Side-chain replacements in a minibinder against a carrier domain-containing protein

The target was a carrier domain-containing protein, or possibly one domain of it. Its site was a hydrophobic helical surface bordered by charged residues, next to a short strand and a loop with exposed backbone.

Target sequence: MNDLEKELAALMIGELNLEDIQLDALTADTPLYGEGFGLDSIDILEVALLISKKYGFELRSGDPDNQKIFASLGSLAAYVAEHRTR

Starting minibinder, 66 residues: SNERKLKMAQMYYKLFLKNQGLNLDEEVDAMTLEEAAEVFFYLLFESPKQLPITEEVADEVFKAAQ

The predicted pose of the binder on its target:
Amino acid sequence: MNDLEKELAALMIGELNLEDIQLDALTADTPLYGEGFGLDSIDILEVALLISKKYGFELRSGDPDNQKIFASLGSLAAYVAEHRTR
Amino acid sequence: SNERKLKMAQMYYKLFLKNQGLNLDEEVDAMTLEEAAEVFFYLLFESPKQLPITEEVADEVFKAAQ
């Protein structure tokens, strides 16, 4: 995992209180929804809110790309890297 | 916590509906967590209508969940 992927994983584990997730077992391919991190749709909303606020960019509910953006730790990190303003 | 999650979901959905010119606050406040999760899957991944997730929206949603 690269540094941003580790940062995002730590953010999600801490903010969503994911007590069963061990950082050293994660990979860029770890899914967010349903498997891997085991998030539900409300958790995904919270992640979207957290990253929008922390990294200074807008996401949109209903964006056709959301399935790809939130597919895995790596896909989320790549999106943040591309769009962050801070 | 489930209560915190429900409060966040309810606030975001109210903002989404308000953006569409609708006030359904009582109906939203009556939702269960399971109902909210189903709505949010639709809002995030299937709805043709969009609400930008901005820092201002995030601030309001997180404040409501406190």

Every structure and outcome here was computed, and none rests on a binding measurement. Each mutant was built from and compared with the best design so far, called the parent.

1. F45E replaced a phenylalanine in binder helix 3 that lay against target Asn66 and Gln67. The mutant's affinity was estimated to be lower than the parent's, and it was dropped. Glu45 touched Gln67 but not Asn66, and binder Phe41 left target Tyr33. This patch probably suited an aromatic ring better than a carboxylate.

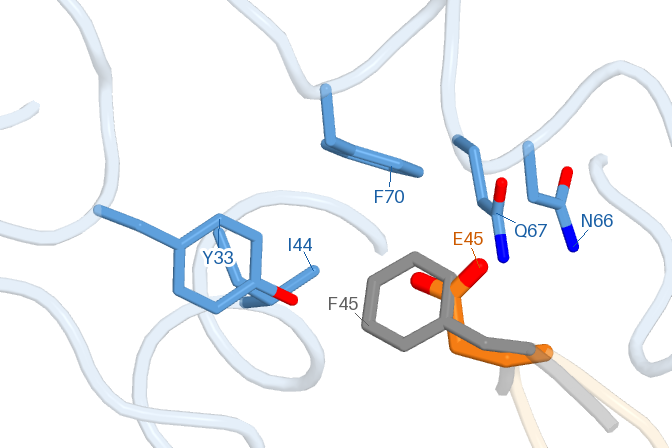
F45E, with the old side chain gray, the new one orange, and target Tyr33, Ile44, Asn66, Gln67 and Phe70 blue. Throughout, dashed lines are the polar contacts of just the one model drawn; the text goes by what most predictions agree on, which may be fewer bonds.

2. A58L enlarged an alanine in binder helix 4 that rested on target Leu49 and Lys53. The change seemed to hurt predicted binding and was not kept. Leu58 also reached target Ser52, but binder Ile53 lost its backbone hydrogen bond to that serine, and some more distant contacts disappeared. The added bulk may have crowded a close fit.

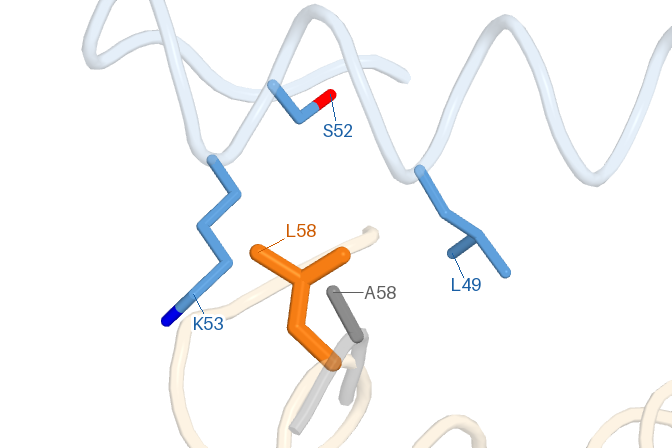
A58L beside target Leu49, Ser52 and Lys53.

3. Y12F removed the hydroxyl from a tyrosine in binder helix 1 that touched target Leu45 and Ser61 and hydrogen-bonded to the latter. The interface was predicted to bind better, and this mutant became the parent. Phe12 still lay against both residues, without the hydrogen bond. That bond perhaps had not repaid the cost of taking a hydroxyl out of water.

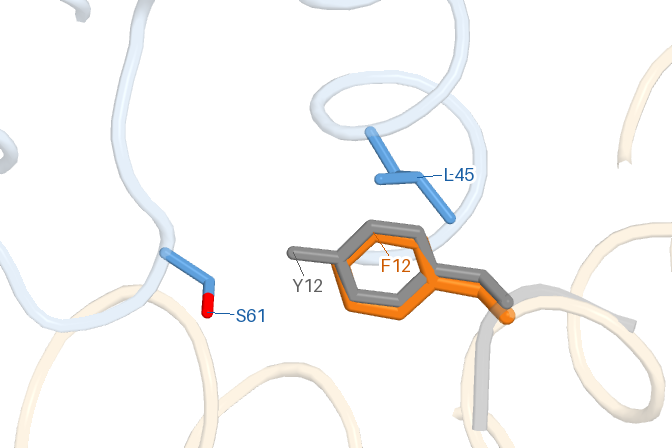
Y12F with target Leu45 and Ser61.

4. R4H/K5H/F41Q altered binder helices 1 and 3. Arg4 had formed a salt bridge with target Glu46, Lys5 had paired with target Asp40 and Asp43, and Phe41 had touched target Tyr33. Estimated affinity fell below that of the parent, which was retained. His5 hydrogen-bonded to target Asp43 and Glu46, while His4 and Gln41 only grazed the surface. Losing positive charge beside an acidic patch was a plausible cause, though no replacement was tested alone.

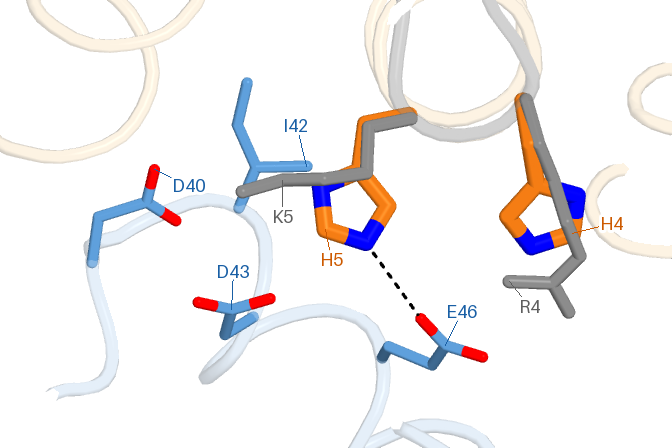
R4H/K5H with target Asp40, Ile42, Asp43 and Glu46.

5. A36I replaced an alanine in binder helix 3 that only brushed target Ile42. The change seemed to do nothing to predicted binding and was not kept. Ile36 made equally little contact, suggesting that the position was too peripheral for extra hydrophobic surface to count.

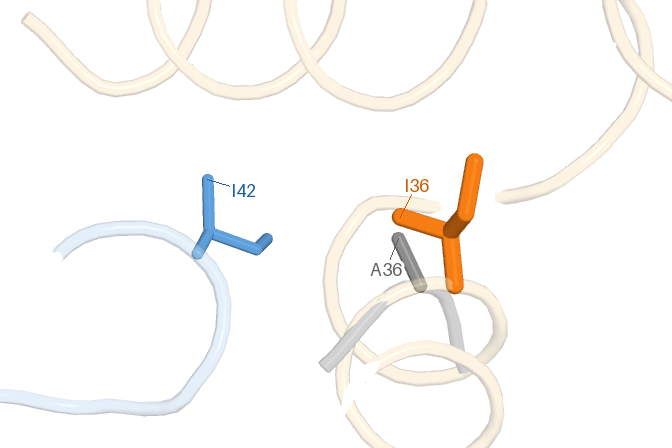
A36I near target Ile42.

6. S47Y put a large ring in place of a binder loop serine that scarcely reached target Gly62. The modelled interface bound far worse, and the parent stayed. Tyr47 remained at the margin of Gly62, and binder Ala37 gained contact with target Ile42. These contacts did not explain the drop.

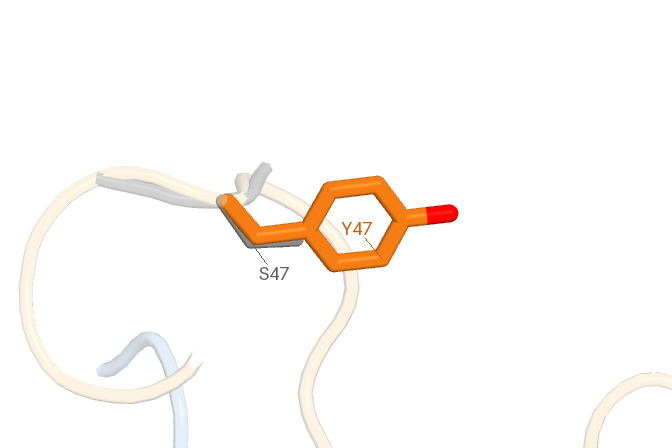
S47Y, with no target residue near enough to be drawn.

7. L51F/T54Y/K63E changed the binder's strand, the following loop and helix 4. Leu51 had hydrogen-bonded through its backbone to target Ser61, Thr54 had touched target Glu58, and Lys63 had no lasting partner. Affinity was estimated to be higher than the parent's, and all three replacements were carried forward. The new residues had the same contacts as the old, but binder Pro52 now met target Glu58 and binder Ile53 met target Ser61, while binder Gln50 lost some contacts. The strand may have settled differently, though this mutant alone could not show which replacement mattered.

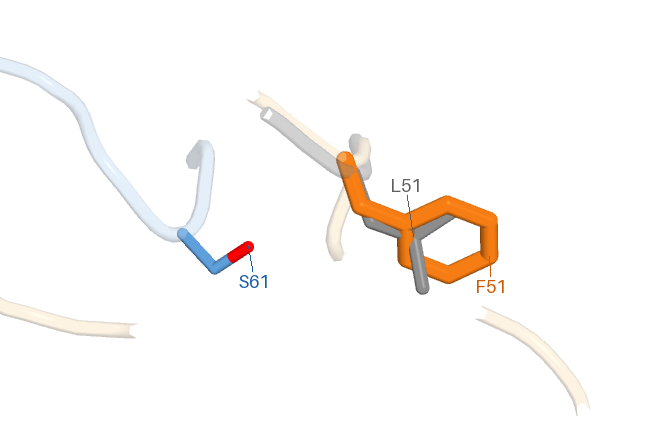
L51F beside target Ser61.

8. P52R replaced a proline in the binder's strand that lay against target Glu58 and Arg60. In the prediction the change seemed to hurt badly, and it was discarded. Arg52 found no stable partner, and binder Gln50 lost its hydrogen bond to target Arg60. Repulsion between the arginines may have outweighed any attraction to Glu58.

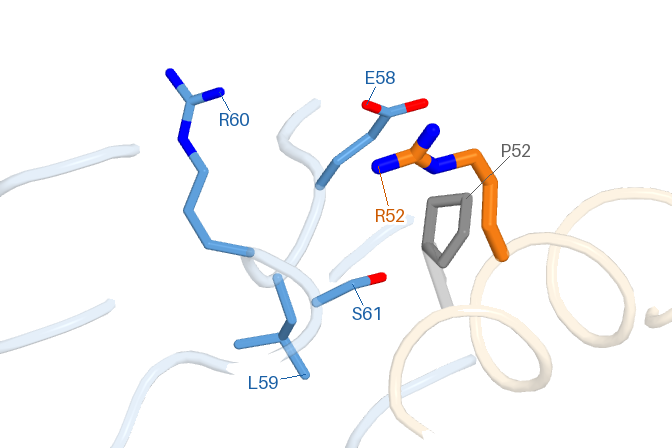
P52R with target Glu58, Leu59, Arg60 and Ser61.

9. I53N made a residue of the binder's strand polar. Ile53 had nestled among target Ala48, Leu49, Leu59 and Ser61, pairing with the backbone of Leu59. The interface was computed to bind far worse, so the isoleucine stayed. Asn53 touched only target Arg60, the pairing was lost, and neighboring backbone bonds rearranged. An amide was probably a poor filling for this hydrophobic pocket.

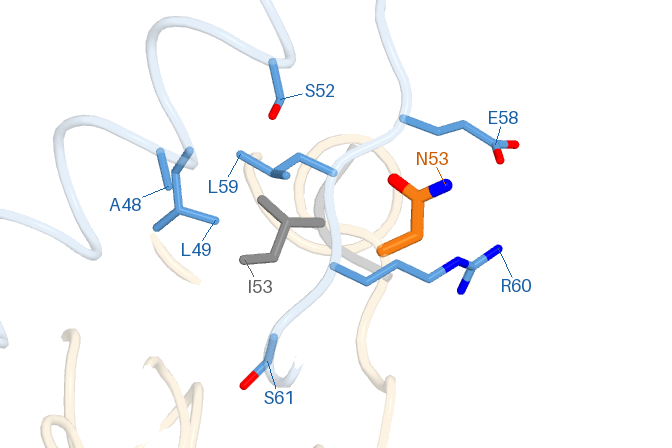
I53N among target residues including Ala48, Leu49, Leu59, Arg60 and Ser61.

10. F41W/Y54Q/D59P replaced binder residues that had, respectively, touched target Tyr33, touched target Glu58 and formed a salt bridge with target Lys53. Estimated affinity was far lower than the parent's, and the set was dropped. Trp41 kept its contacts and leaned on target Ser41, but Gln54 hardly met the target and Pro59 lost the salt bridge. Proline lacks a backbone amide hydrogen and may also have distorted binder helix 4, although its share of the loss was not isolated.

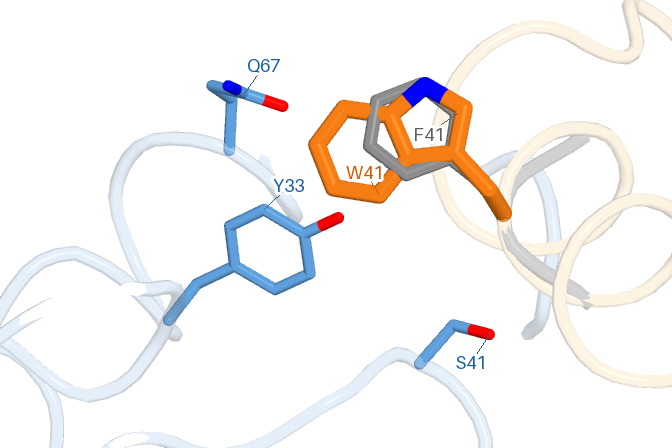
F41W with target Tyr33, Ser41 and Gln67.

11. P52Y placed an aromatic ring where the binder's proline met target Glu58 and Arg60. The change seemed to make little difference to computed binding, and the parent was kept. Tyr52 preserved both contacts and added a hydrogen bond to Arg60. Proline itself was therefore apparently not essential.

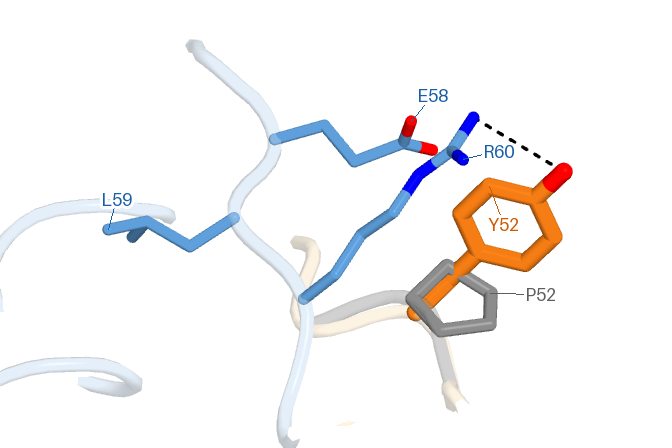
P52Y alongside target Glu58, Leu59 and Arg60.

12. L44Q replaced a leucine in binder helix 3 that sat among target Ser41, Ile44, Leu45 and Ser61, with backbone hydrogen bonds to target Gly62 and Asn66. The interface was predicted to bind far worse, and the mutant was set aside. Gln44 held no steady contact, the binder shifted on the target, and other helix 3 contacts were lost. The leucine probably served as a hydrophobic anchor for that helix.

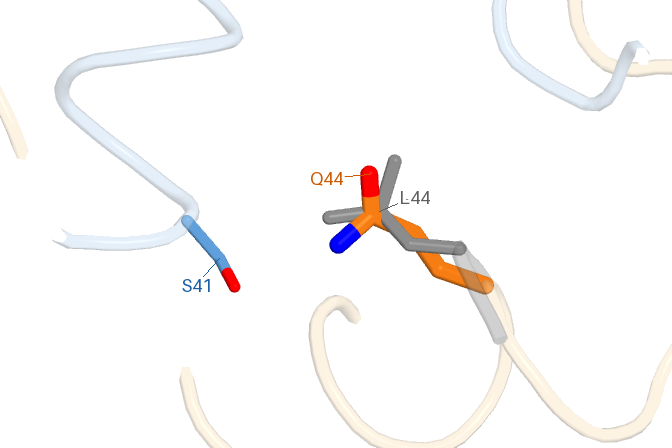
L44Q near target Ser41, with the old binder laid onto the new pose.

13. F51L restored the original leucine in the binder's strand, where Phe51 had bonded through its backbone to target Ser61. Affinity was estimated to be far lower than the parent's, so phenylalanine remained. Leu51 made the same bonds, leaving the loss unexplained by contacts. Phenylalanine evidently mattered in this background, which suggested that it had contributed to the gain in mutant 7.

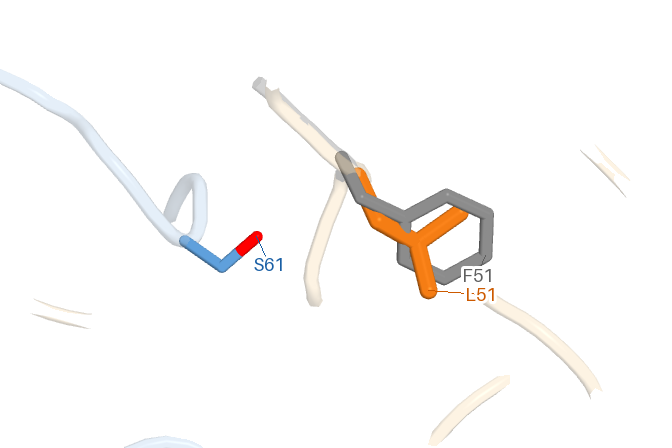
F51L beside target Ser61.

14. K5E reversed the charge of the binder helix 1 lysine that paired with target Asp40 and Asp43 and touched target Ile42. The change seemed to hurt modelled binding and was dropped. Glu5 still touched Ile42, but lost the salt bridges and sat close to Asp43. Attraction had probably given way to repulsion, in keeping with the lost charge in mutant 4.

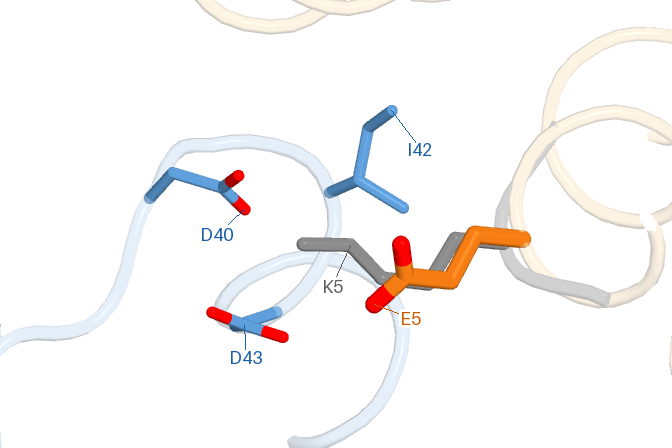
K5E with target Asp40, Ile42 and Asp43.

15. F40I put a branched aliphatic side chain in binder helix 3, where a ring had rested on target Ser41 and Leu45. The interface was predicted to bind better, and the mutant became the parent. Ile40 kept both contacts and added target Ile42, while binder Ile53 regained its backbone hydrogen bond to target Ser52. The more compact shape may have fitted the target helix more closely.

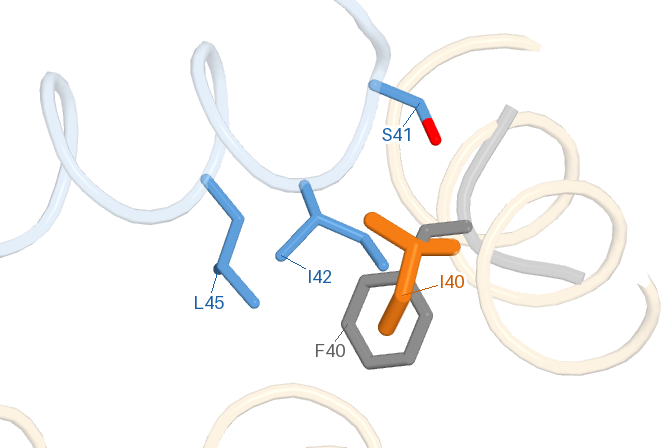
F40I with target Ser41, Ile42 and Leu45.

16. F45Y added a hydroxyl to the binder ring that lay against target Asn66 and Gln67. Estimated affinity was close to that of the parent, which stayed. Tyr45 kept those contacts and hydrogen-bonded to target Tyr33, but binder Phe41 and Leu44 lost some packing. The gains and losses may have cancelled.

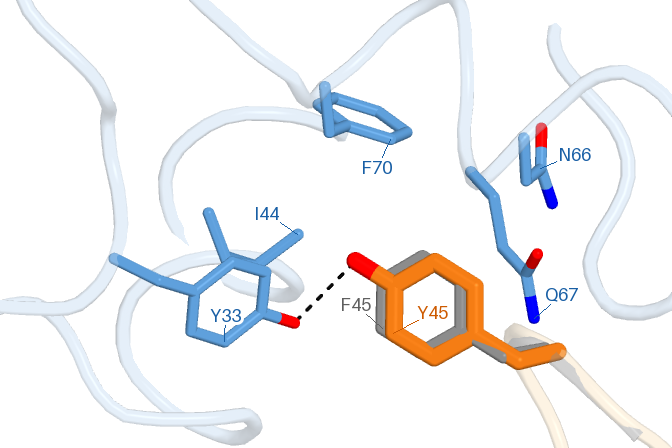
F45Y among target Tyr33, Ile44, Asn66, Gln67 and Phe70.

17. V57I lengthened a valine in binder helix 4 at the fringe of target Leu49. The change seemed to do nothing in the prediction and was not adopted. Ile57 likewise only skimmed Leu49, so the extra carbon probably buried little surface.

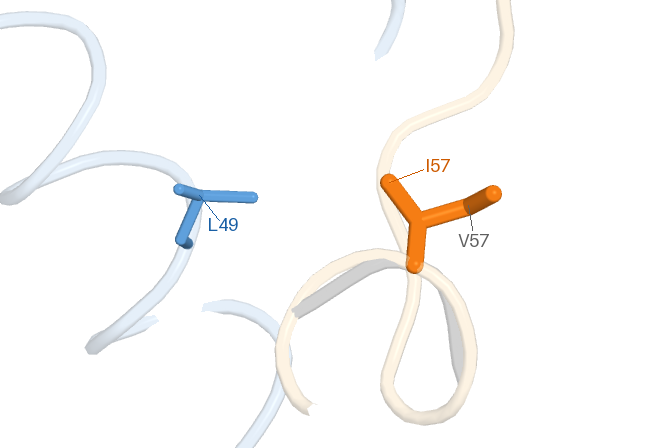
V57I near target Leu49.

18. Y54S shrank the binder loop tyrosine that touched target Glu58. The modelled interface bound about as well as before, and the parent was kept. Ser54 still reached Glu58, with some reshuffling of nearby contacts. The ring thus appeared dispensable, making T54Y a less likely source of the gain in mutant 7.

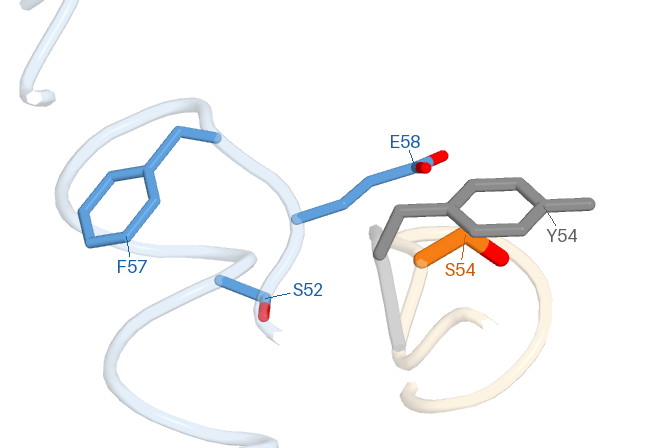
Y54S with target Ser52, Phe57 and Glu58.

19. Q50E/F51L/P52V changed consecutive binder residues leading into the strand. Gln50 had hydrogen-bonded to target Arg60 and touched target Gly62, Phe51 had paired with target Ser61, and Pro52 had met target Glu58 and Arg60. Affinity was estimated to be close to the parent's, and the set was not carried forward. Glu50 formed a salt bridge with Arg60, while Leu51 and Val52 kept their predecessors' contacts. Since F51L alone had been very costly, its companions may have compensated, perhaps through that salt bridge, although the parent had also acquired F40I in between.

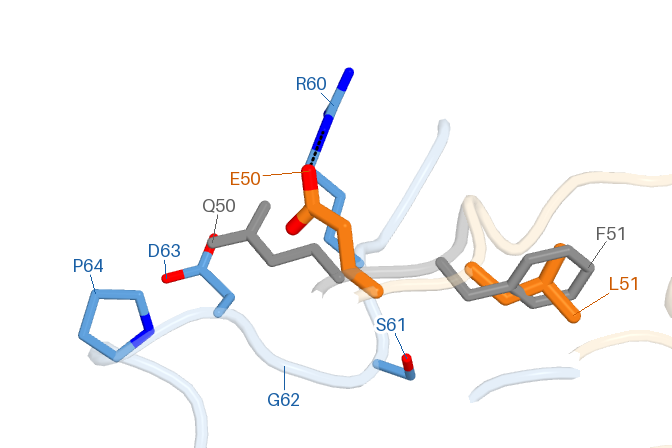
Q50E/F51L with target Arg60, Ser61, Gly62, Asp63 and Pro64.

The best design of the series was mutant 15, which differed from the start by Y12F/F40I/L51F/T54Y/K63E. It ranked far above the start in predicted binding, and its interface was modelled with confidence.

Final sequence: SNERKLKMAQMFYKLFLKNQGLNLDEEVDAMTLEEAAEVIFYLLFESPKQFPIYEEVADEVFEAAQ

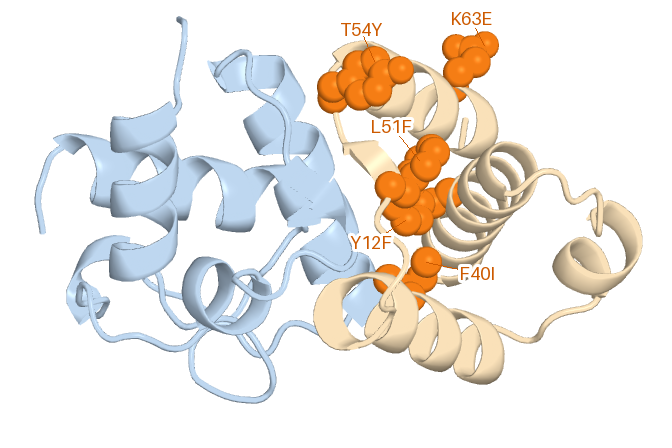
The whole final complex, with the target pale blue, the binder pale orange and the side chains that differ from the start as orange spheres.

Overall, the predictions favored a binder with a hydrophobic center. Binder Leu44 lay against target Ile44 and Leu45, binder Ile53 lay against target Ala48, Leu49 and Leu59, and backbone hydrogen bonds tied the binder to target Leu59, Ser61 and Gly62. Around this center, the binder fared better with phenylalanine than tyrosine at 12, with isoleucine than phenylalanine at 40, and with an aromatic ring than an acid at 45. Phenylalanine was preferred at 51, where a return to leucine was tolerated only alongside other replacements. At the rim, the favored design matched the target's charges: binder Arg4 and Lys5 faced target Asp40, Asp43 and Glu46, and binder Glu55 and Asp59 faced target Arg86 and Lys53. Of these, only Lys5 was tested alone.

Binder positions 36, 54 and 57 accepted the single replacements tried, and 52 accepted tyrosine. The predictions argued against polar amides at binder positions 44 and 53, negative charge at 5 or 45, arginine at 52, tyrosine at 47, added bulk at 58 and, less certainly, proline at 59.